# Substitutions in a minibinder against a heme-binding protein

The target is a heme-binding protein from Actinomycetes.

Target sequence: MDAFQKLKKFADVCEEVAAARGIPICVTVLDAHNNPVLLHRMPGSGIITLEMAERKAYTSVALGCETYALKAGIQPGQPLYSLTTSSSRLIAFGGGTCVRFGSEVFGIGISGGPTEVEDMEILRDARIKFGDGEWAPDSMGTD

Starting binder sequence: SDAGRIPTLFVRLDDGEIETVRISLDASDEELDEFFDRAEELLDKVSPIKAHVMLAILKAIGKLRDDPGFRASFQRRLDRFARALEARQ

Structure prediction before any mutation:
């Protein structure tokens, strides 16, 4: 299964996990050059959900990280404090991550939950259920 | 914790490329040394913003395994990385 087919399947898994929680989401995937690969919008997702999923995918590949990892650094007095106010596209809300399939890197963003926690949980559960890929560290670990 | 997981450090370099570095949560001290040697090399290829992102991610990796020995070993190398980052400021 090539990377595109894997990403299509992964997006379906995200939607299955989200639907089981009663949470309609948007899933956006960008390649390492910020080209759109796919965009899935479940019926019932909110108007800003599409924009937020895209910004999470963008941020994850632009900086090479899970988007939640930026949260501590954007606080007052921290090194990344002005990051999200200096960019119209970067976002520090959880629900974005990076994956590598073979030699190709992608950014994935999920949005639609009432808070970033639901988005992060859906992404984590989908990743575990999917079982393939080299993923950025998951901040929803056991610590 | 997920002992046996192999998290990936993604680093968007200033030249536009993305480097990836994998580390097993069962890594030996030698494997941790190699991982952090590579991470420190990448500090010369990233802006301060990306370097601080790297530090945040490395902190998260160190917490993925709930094992005091691993955490202590990882933390010693993380402290070295943080000093290397600071020295470049």
């Amino acid at each position: 299964m090539d990377a595109f087919q894997k990403l299509k399947k992964f997006a379906d898994v995200c939607e299955e996990v989200a639907a089981a929680r009663g949470i309609p989401i948007c899933v956006t995937v960008l390649d390492a050059h910020n080209n759109p690969v796919l965009l899935h919008r479940m019926p019932g997702s909110g108007i800003i959900t599409l924009e937020m999923a895209e910004r999470k995918a963008y941020t994850s590949v632009a900086l090479g990280c899970e988007t939640y990892a930026l949260k501590a650094g954007i606080q007052p007095g921290q090194p990344l404090y002005s990051l999200t106010t200096s960019s119209s596209r970067l976002i520090a809300f959880g629900g974005g991550t990076c994956v590598r399939f073979g030699s190709e890197v992608f950014g994935i963003g999920i949005s639609g939950g009432p808070t970033e926690v639901e988005d992060m949980e859906i992404l984590r559960d989908a990743r575990i259920k999917f079982g393939d890929g080299e993923w950025a560290p998951d901040s929803m670990g056991t610590d | 914790s997920d002992a046996g997981r192999i998290p990936t450090l993604f680093v968007r370099l200033d030249d536009g490329e993305i480097e990836t570095v994998r580390i097993s949560l069962d890594a030996s001290d030698e494997e941790l040394d190699e991982f952090f040697d590579r991470a420190e090399e990448l500090l010369d290829k990233v802006s301060p913003i990306k370097a601080h992102v790297m530090l945040a991610i490395l902190k998260a990796i160190g917490k993925l395994r709930d094992d005091p020995g691993f955490r202590a070993s990882f933390q010693r190398r993380l402290d070295r990385f943080a000093r290397a980052l600071e020295a470049r400021q």

All structures here are computed rather than measured, so every effect on binding is a prediction.

## Candidate 1: F to L at position 10, R to W at 12, R to N at 71

These substitutions together come out far behind the starting design, the initial reference, in the prediction. The binder's F10 normally nestles among target G64, C98, V99, R100, V105, W135 and A136, its R12 hydrogen-bonds to the target backbone at A32 and V61, and its R71 grazes target D143. The candidate cannot be placed reliably, and no single substitution can be blamed.

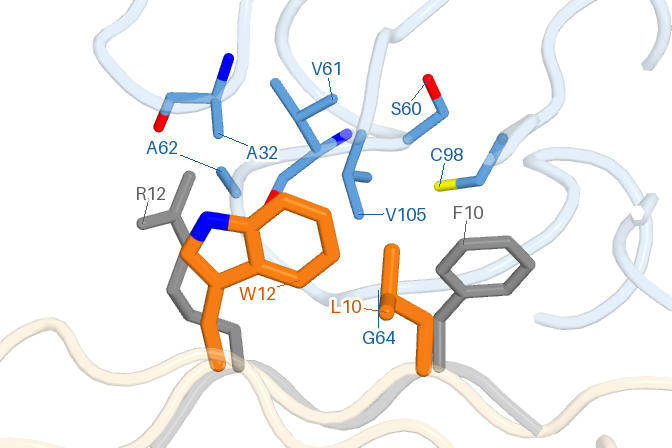
F to L at 10 and R to W at 12, overlaid on the earlier pose, with old side chains gray, new ones orange, and target residues including A32 and C98 blue. The close-ups each come from a single predicted structure, whose polar contacts are dashed; some don't hold up in repeat predictions, and the text doesn't count them.

## Candidate 2: F to Y at position 10

Tyrosine also falls far behind, with no dependable binding pose. It adds only a hydroxyl to this first-strand residue, suggesting that the target pocket around C98 and W135 lacks room or a polar partner for it.

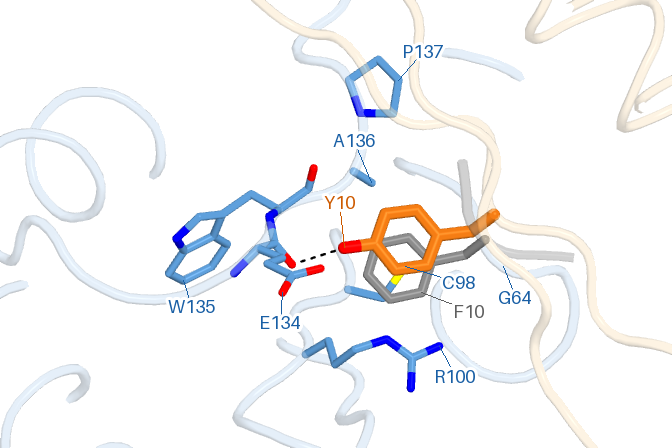
F to Y at 10, beside target C98 and W135.

## Candidate 3: K to L at position 50

Leucine comes out level with the reference and is not kept. This second-helix position, previously without a lasting contact, now rests against target L63, while binder R5 reaches target D143. Added contacts need not bring a predicted gain.

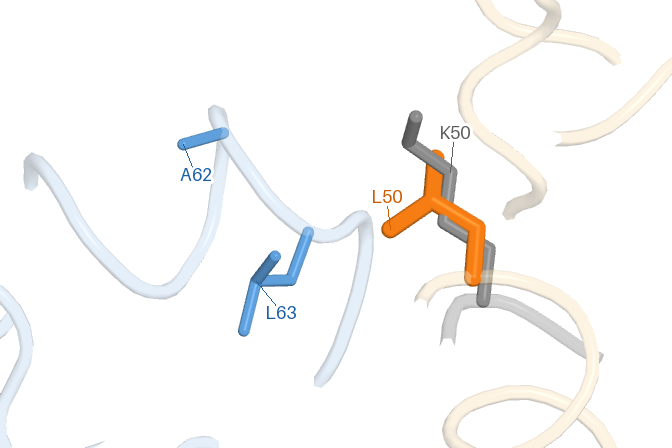
K to L at 50, near target A62 and L63.

## Candidate 4: F to L at position 10

On its own, leucine lands far behind in the prediction. No reliable pose remains, so hydrophobicity seems insufficient: the target pocket probably needs phenylalanine's broad, flat ring.

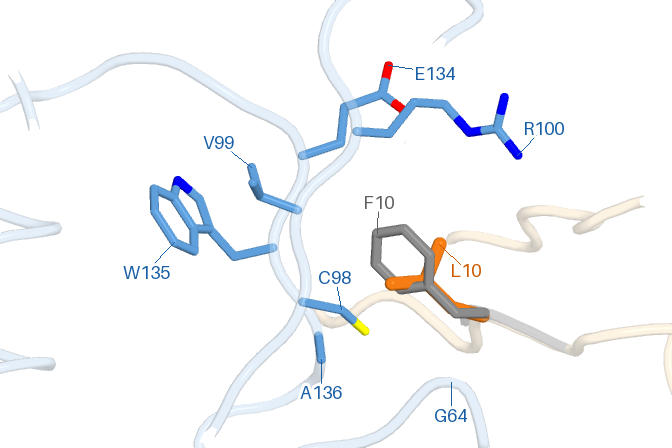
F to L at 10, among target G64, C98 and W135.

## Candidate 5: R to K at position 5

Lysine comes out ahead, and this candidate becomes the reference. The binder's loop arginine lies near target R127, another positive charge, whereas lysine makes no persistent contact. Since lysine is also positive, any relief from repulsion presumably comes from where its charge sits.

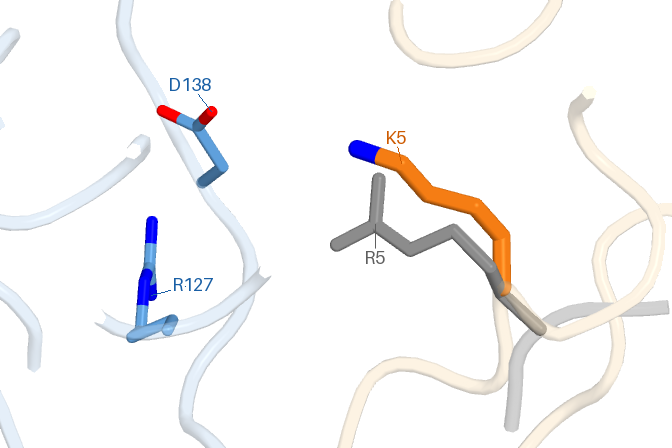
R to K at 5, with target R127 and D138.

## Candidate 6: F to L at position 10

Repeated on the new reference, leucine again trails by a wide margin. The model finds no convincing pose, so the binder's K5 does not compensate for losing the ring.

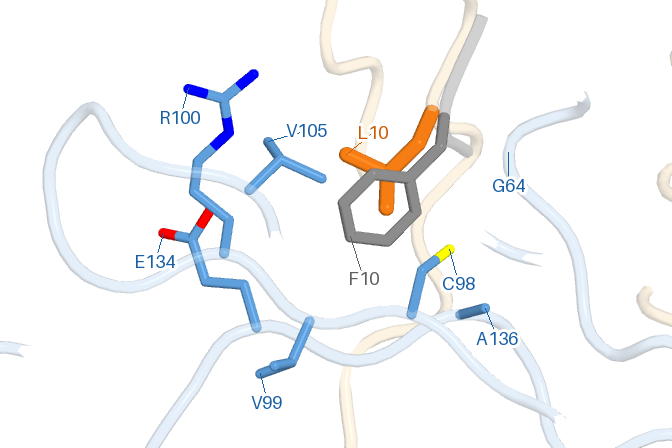
F to L at 10, facing target C98, V99 and V105.

## Candidate 7: A to N at position 60

The prediction puts asparagine far behind. Alanine, in the binder's second helix, only brushes target S139 and T142, while asparagine hydrogen-bonds to S139. That bond may not repay the cost of stripping water from a polar amide.

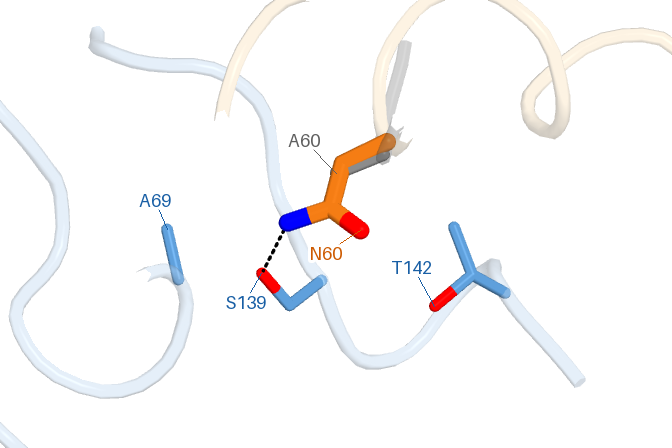
A to N at 60, near target A69, S139 and T142.

## Candidate 8: F to I at position 10, T to D at 20, I to V at 61

This combination comes out far behind. It removes the binder's pocket-filling ring, replaces the threonine that hydrogen-bonds to target R100, and shortens the side chain lying against target P137. No trustworthy pose results. Losing the ring could suffice, but the effects are not separated.

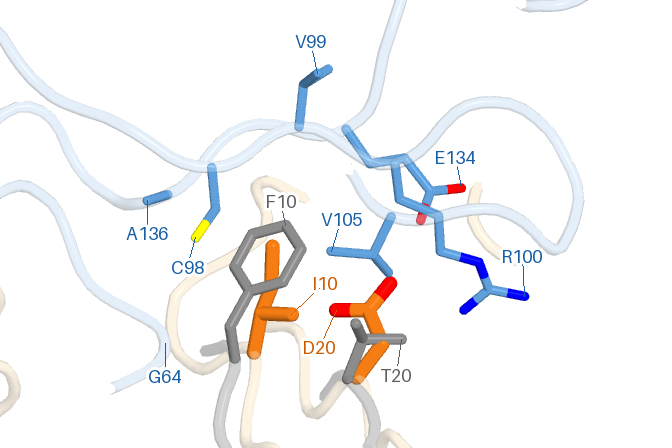
F to I at 10 and T to D at 20, overlaid on the earlier pose beside target C98 and R100.

## Candidate 9: K to L at position 63

Leucine here drops far behind the reference. The binder's lysine lies against target T142 and hydrogen-bonds to its backbone, and leucine does neither. Binder R12 and I18 also lose their packing against target A62 and A32, respectively, so the lysine may help seat the whole binder.

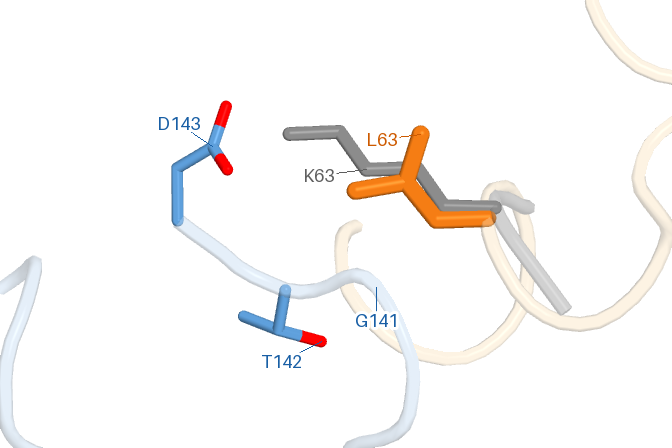
K to L at 63, by target G141, T142 and D143.

## Candidate 10: F to D at position 10, R to E at 22, I to L at 61

Together these finish far behind in the prediction, without a credible pose. Aspartate brings charge to a largely nonpolar pocket, glutamate turns a salt bridge with target E134 into likely repulsion, and leucine reshapes the side chain meeting target P137. Their individual costs are unknown.

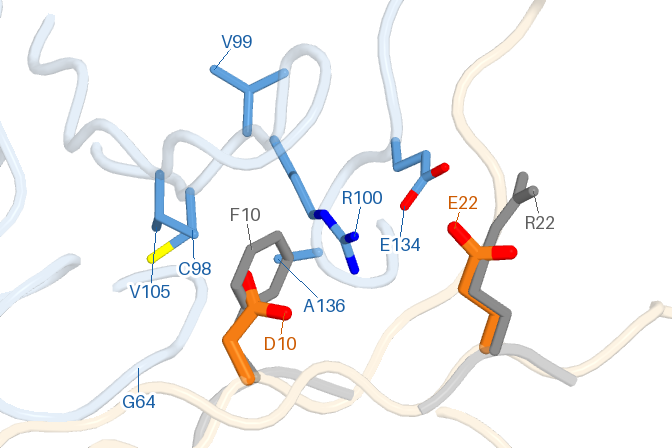
F to D at 10 and R to E at 22, overlaid on the earlier pose near target C98 and E134.

## Candidate 11: K to Q at position 50, A to I at 60, L to K at 64

These second-helix substitutions come out ahead, and all enter the reference. Binder Q50 now touches target L63 and hydrogen-bonds to its backbone, and binder I60 reaches target A69. Where leucine made only glancing contact, binder K64 hydrogen-bonds to the target's D138 backbone and forms a salt bridge with D143, which binder K5 also touches.

Meanwhile, binder P7 and T20 lose packing against target P137 and R100, respectively, and binder T8 loses its backbone hydrogen bond to target W135. The net gain cannot be assigned to any one substitution.

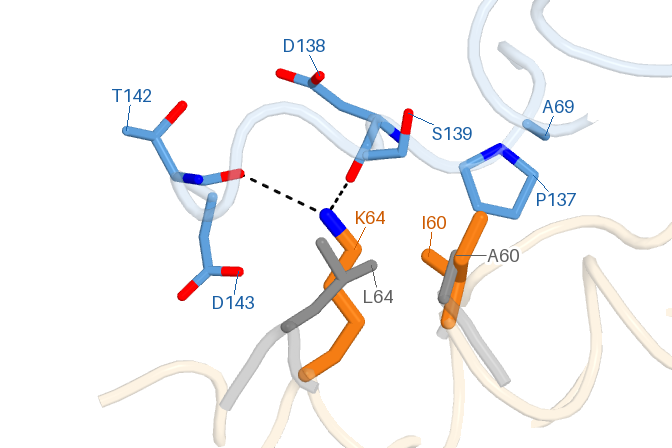
L to K at 64 and A to I at 60, with target A69, D138 and D143.

## Candidate 12: A to L at position 56

Leucine moves ahead in the prediction and is carried forward. Alanine scarcely reaches target A69, whereas leucine extends from the binder's second helix to L70, A72 and G73 on a target helix, probably filling a gap. Binder T20 regains its packing against target R100, while binder K5 leaves target D143.

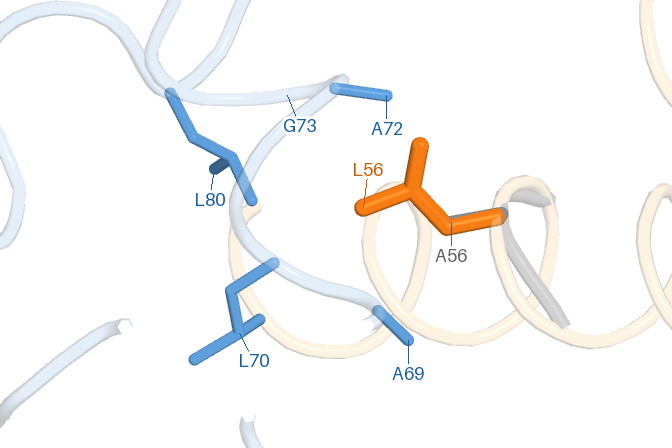
A to L at 56, opposite target L70, A72 and G73.

## Candidate 13: E to R at position 34

Arginine roughly ties with the reference, which stays. Neither side chain at this first-helix position steadily engages the target, which likely explains why reversing the charge matters little.

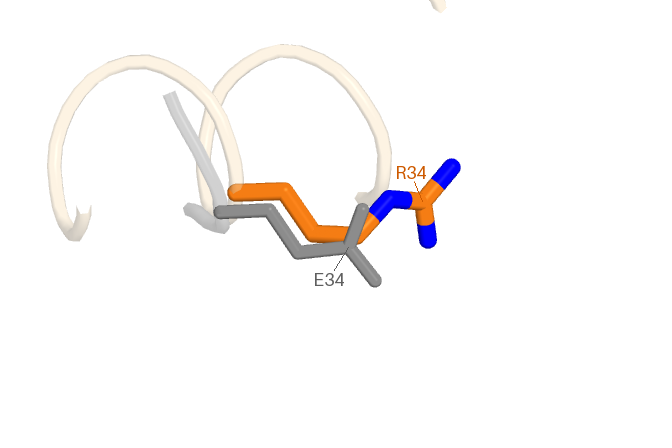
E to R at 34, with no target residue near enough to draw.

## Candidate 14: T to V at position 8

Valine comes out far behind and yields no reliable pose. The binder's threonine only skims target E134 through P137, so its contacts do not explain the size of the loss. Its hydroxyl may support the shape of the first strand.

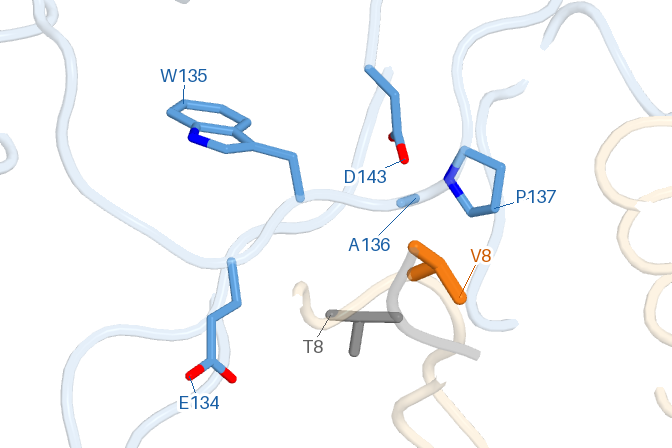
T to V at 8, overlaid on the earlier pose beside target W135 and P137.

## Candidate 15: E to D at position 17

Aspartate leaves the prediction essentially unchanged and is not adopted. It shortens a second-strand side chain while keeping its charge, and neither version holds a contact with the target.

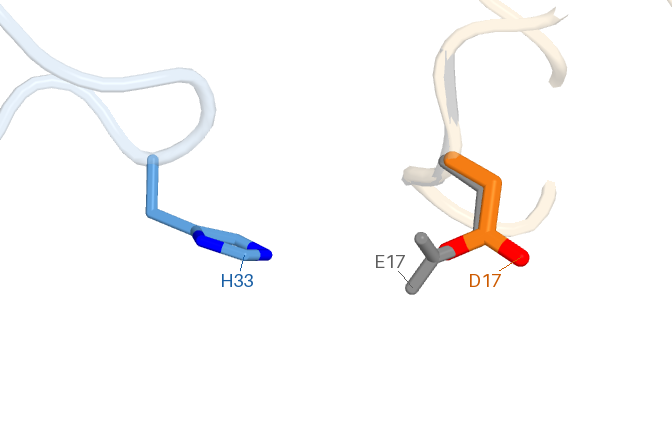
E to D at 17, near target H33.

## Candidate 16: V to L at position 53

Leucine comes out behind the reference. Valine fits against target L63, C65 and L70, and leucine trades C65 for L80. Binder R12, Q50 and L56 also lose some packing, suggesting that the longer side chain disturbs a snug fit.

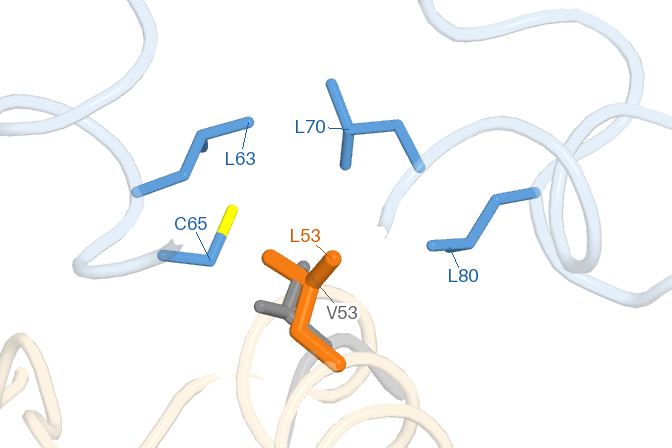
V to L at 53, among target L63, C65, L70 and L80.

## Candidate 17: I to F at position 57

With phenylalanine, the design falls behind. The ring keeps isoleucine's contacts with target C65 and P137 and adds E66 and A69. However, binder V53 loses target C65 and binder L56 loses target A72, perhaps through crowding.

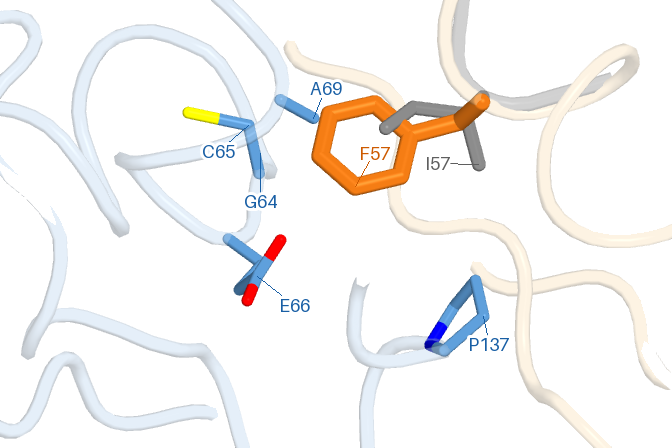
I to F at 57, beside target C65, E66, A69 and P137.

## Candidate 18: F to P at position 10

Proline ends up far behind in the prediction. Of phenylalanine's target contacts only G64 survives, the pose shifts, and binder R12, I18 and T20 lose packing. Proline likely leaves the pocket underfilled and distorts the strand.

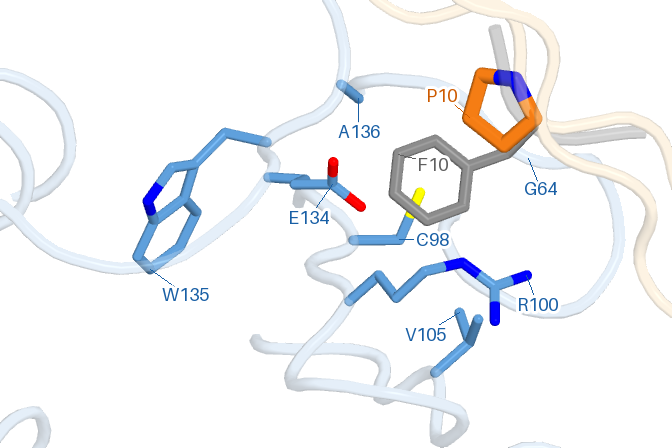
F to P at 10, with target G64, C98 and W135.

## The resulting design

Candidate 12 is the overall best, far ahead of the starting design in the prediction and with a confidently modeled interface. It carries R to K at position 5, K to Q at 50, A to L at 56, A to I at 60 and L to K at 64.

Final binder sequence: SDAGKIPTLFVRLDDGEIETVRISLDASDEELDEFFDRAEELLDKVSPIQAHVMLLILKIIGKKRDDPGFRASFQRRLDRFARALEARQ

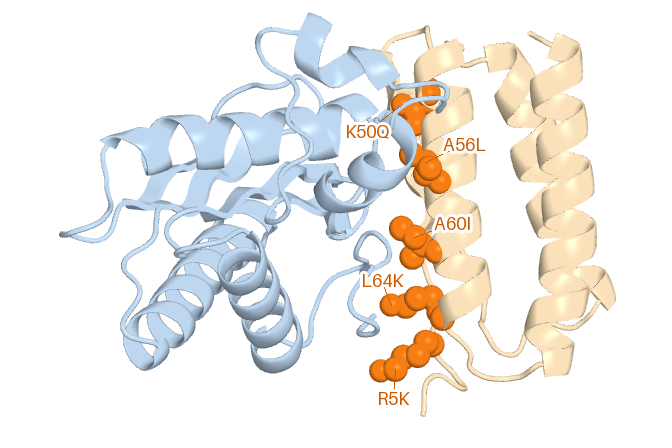
The whole final complex, with the target pale blue, the binder pale orange and side chains that differ from the start as orange spheres.

## What this target wants from a binder

On the binder's strands, the predictions favor F10 in the target pocket around C98 and W135, where every replacement tried falls far behind. Around it, binder R12 and T20 supply hydrogen bonds, I18 adds nonpolar packing, and R22 pairs with target E134. Binder T8 is also worth keeping despite its light contact.

Along the binder's second helix, they favor a closely fitted aliphatic face of V53, L56, I57, I60 and I61, with I49 and H52 meeting target L80. At its edges, binder Q50, K63 and K64 offer hydrogen-bond donors to the target backbone, though Q50, I60 and K64 are supported only as a group.

The predictions disfavor arginine rather than lysine at binder position 5, extra bulk at 53 or 57, asparagine at 60 and leucine at 63.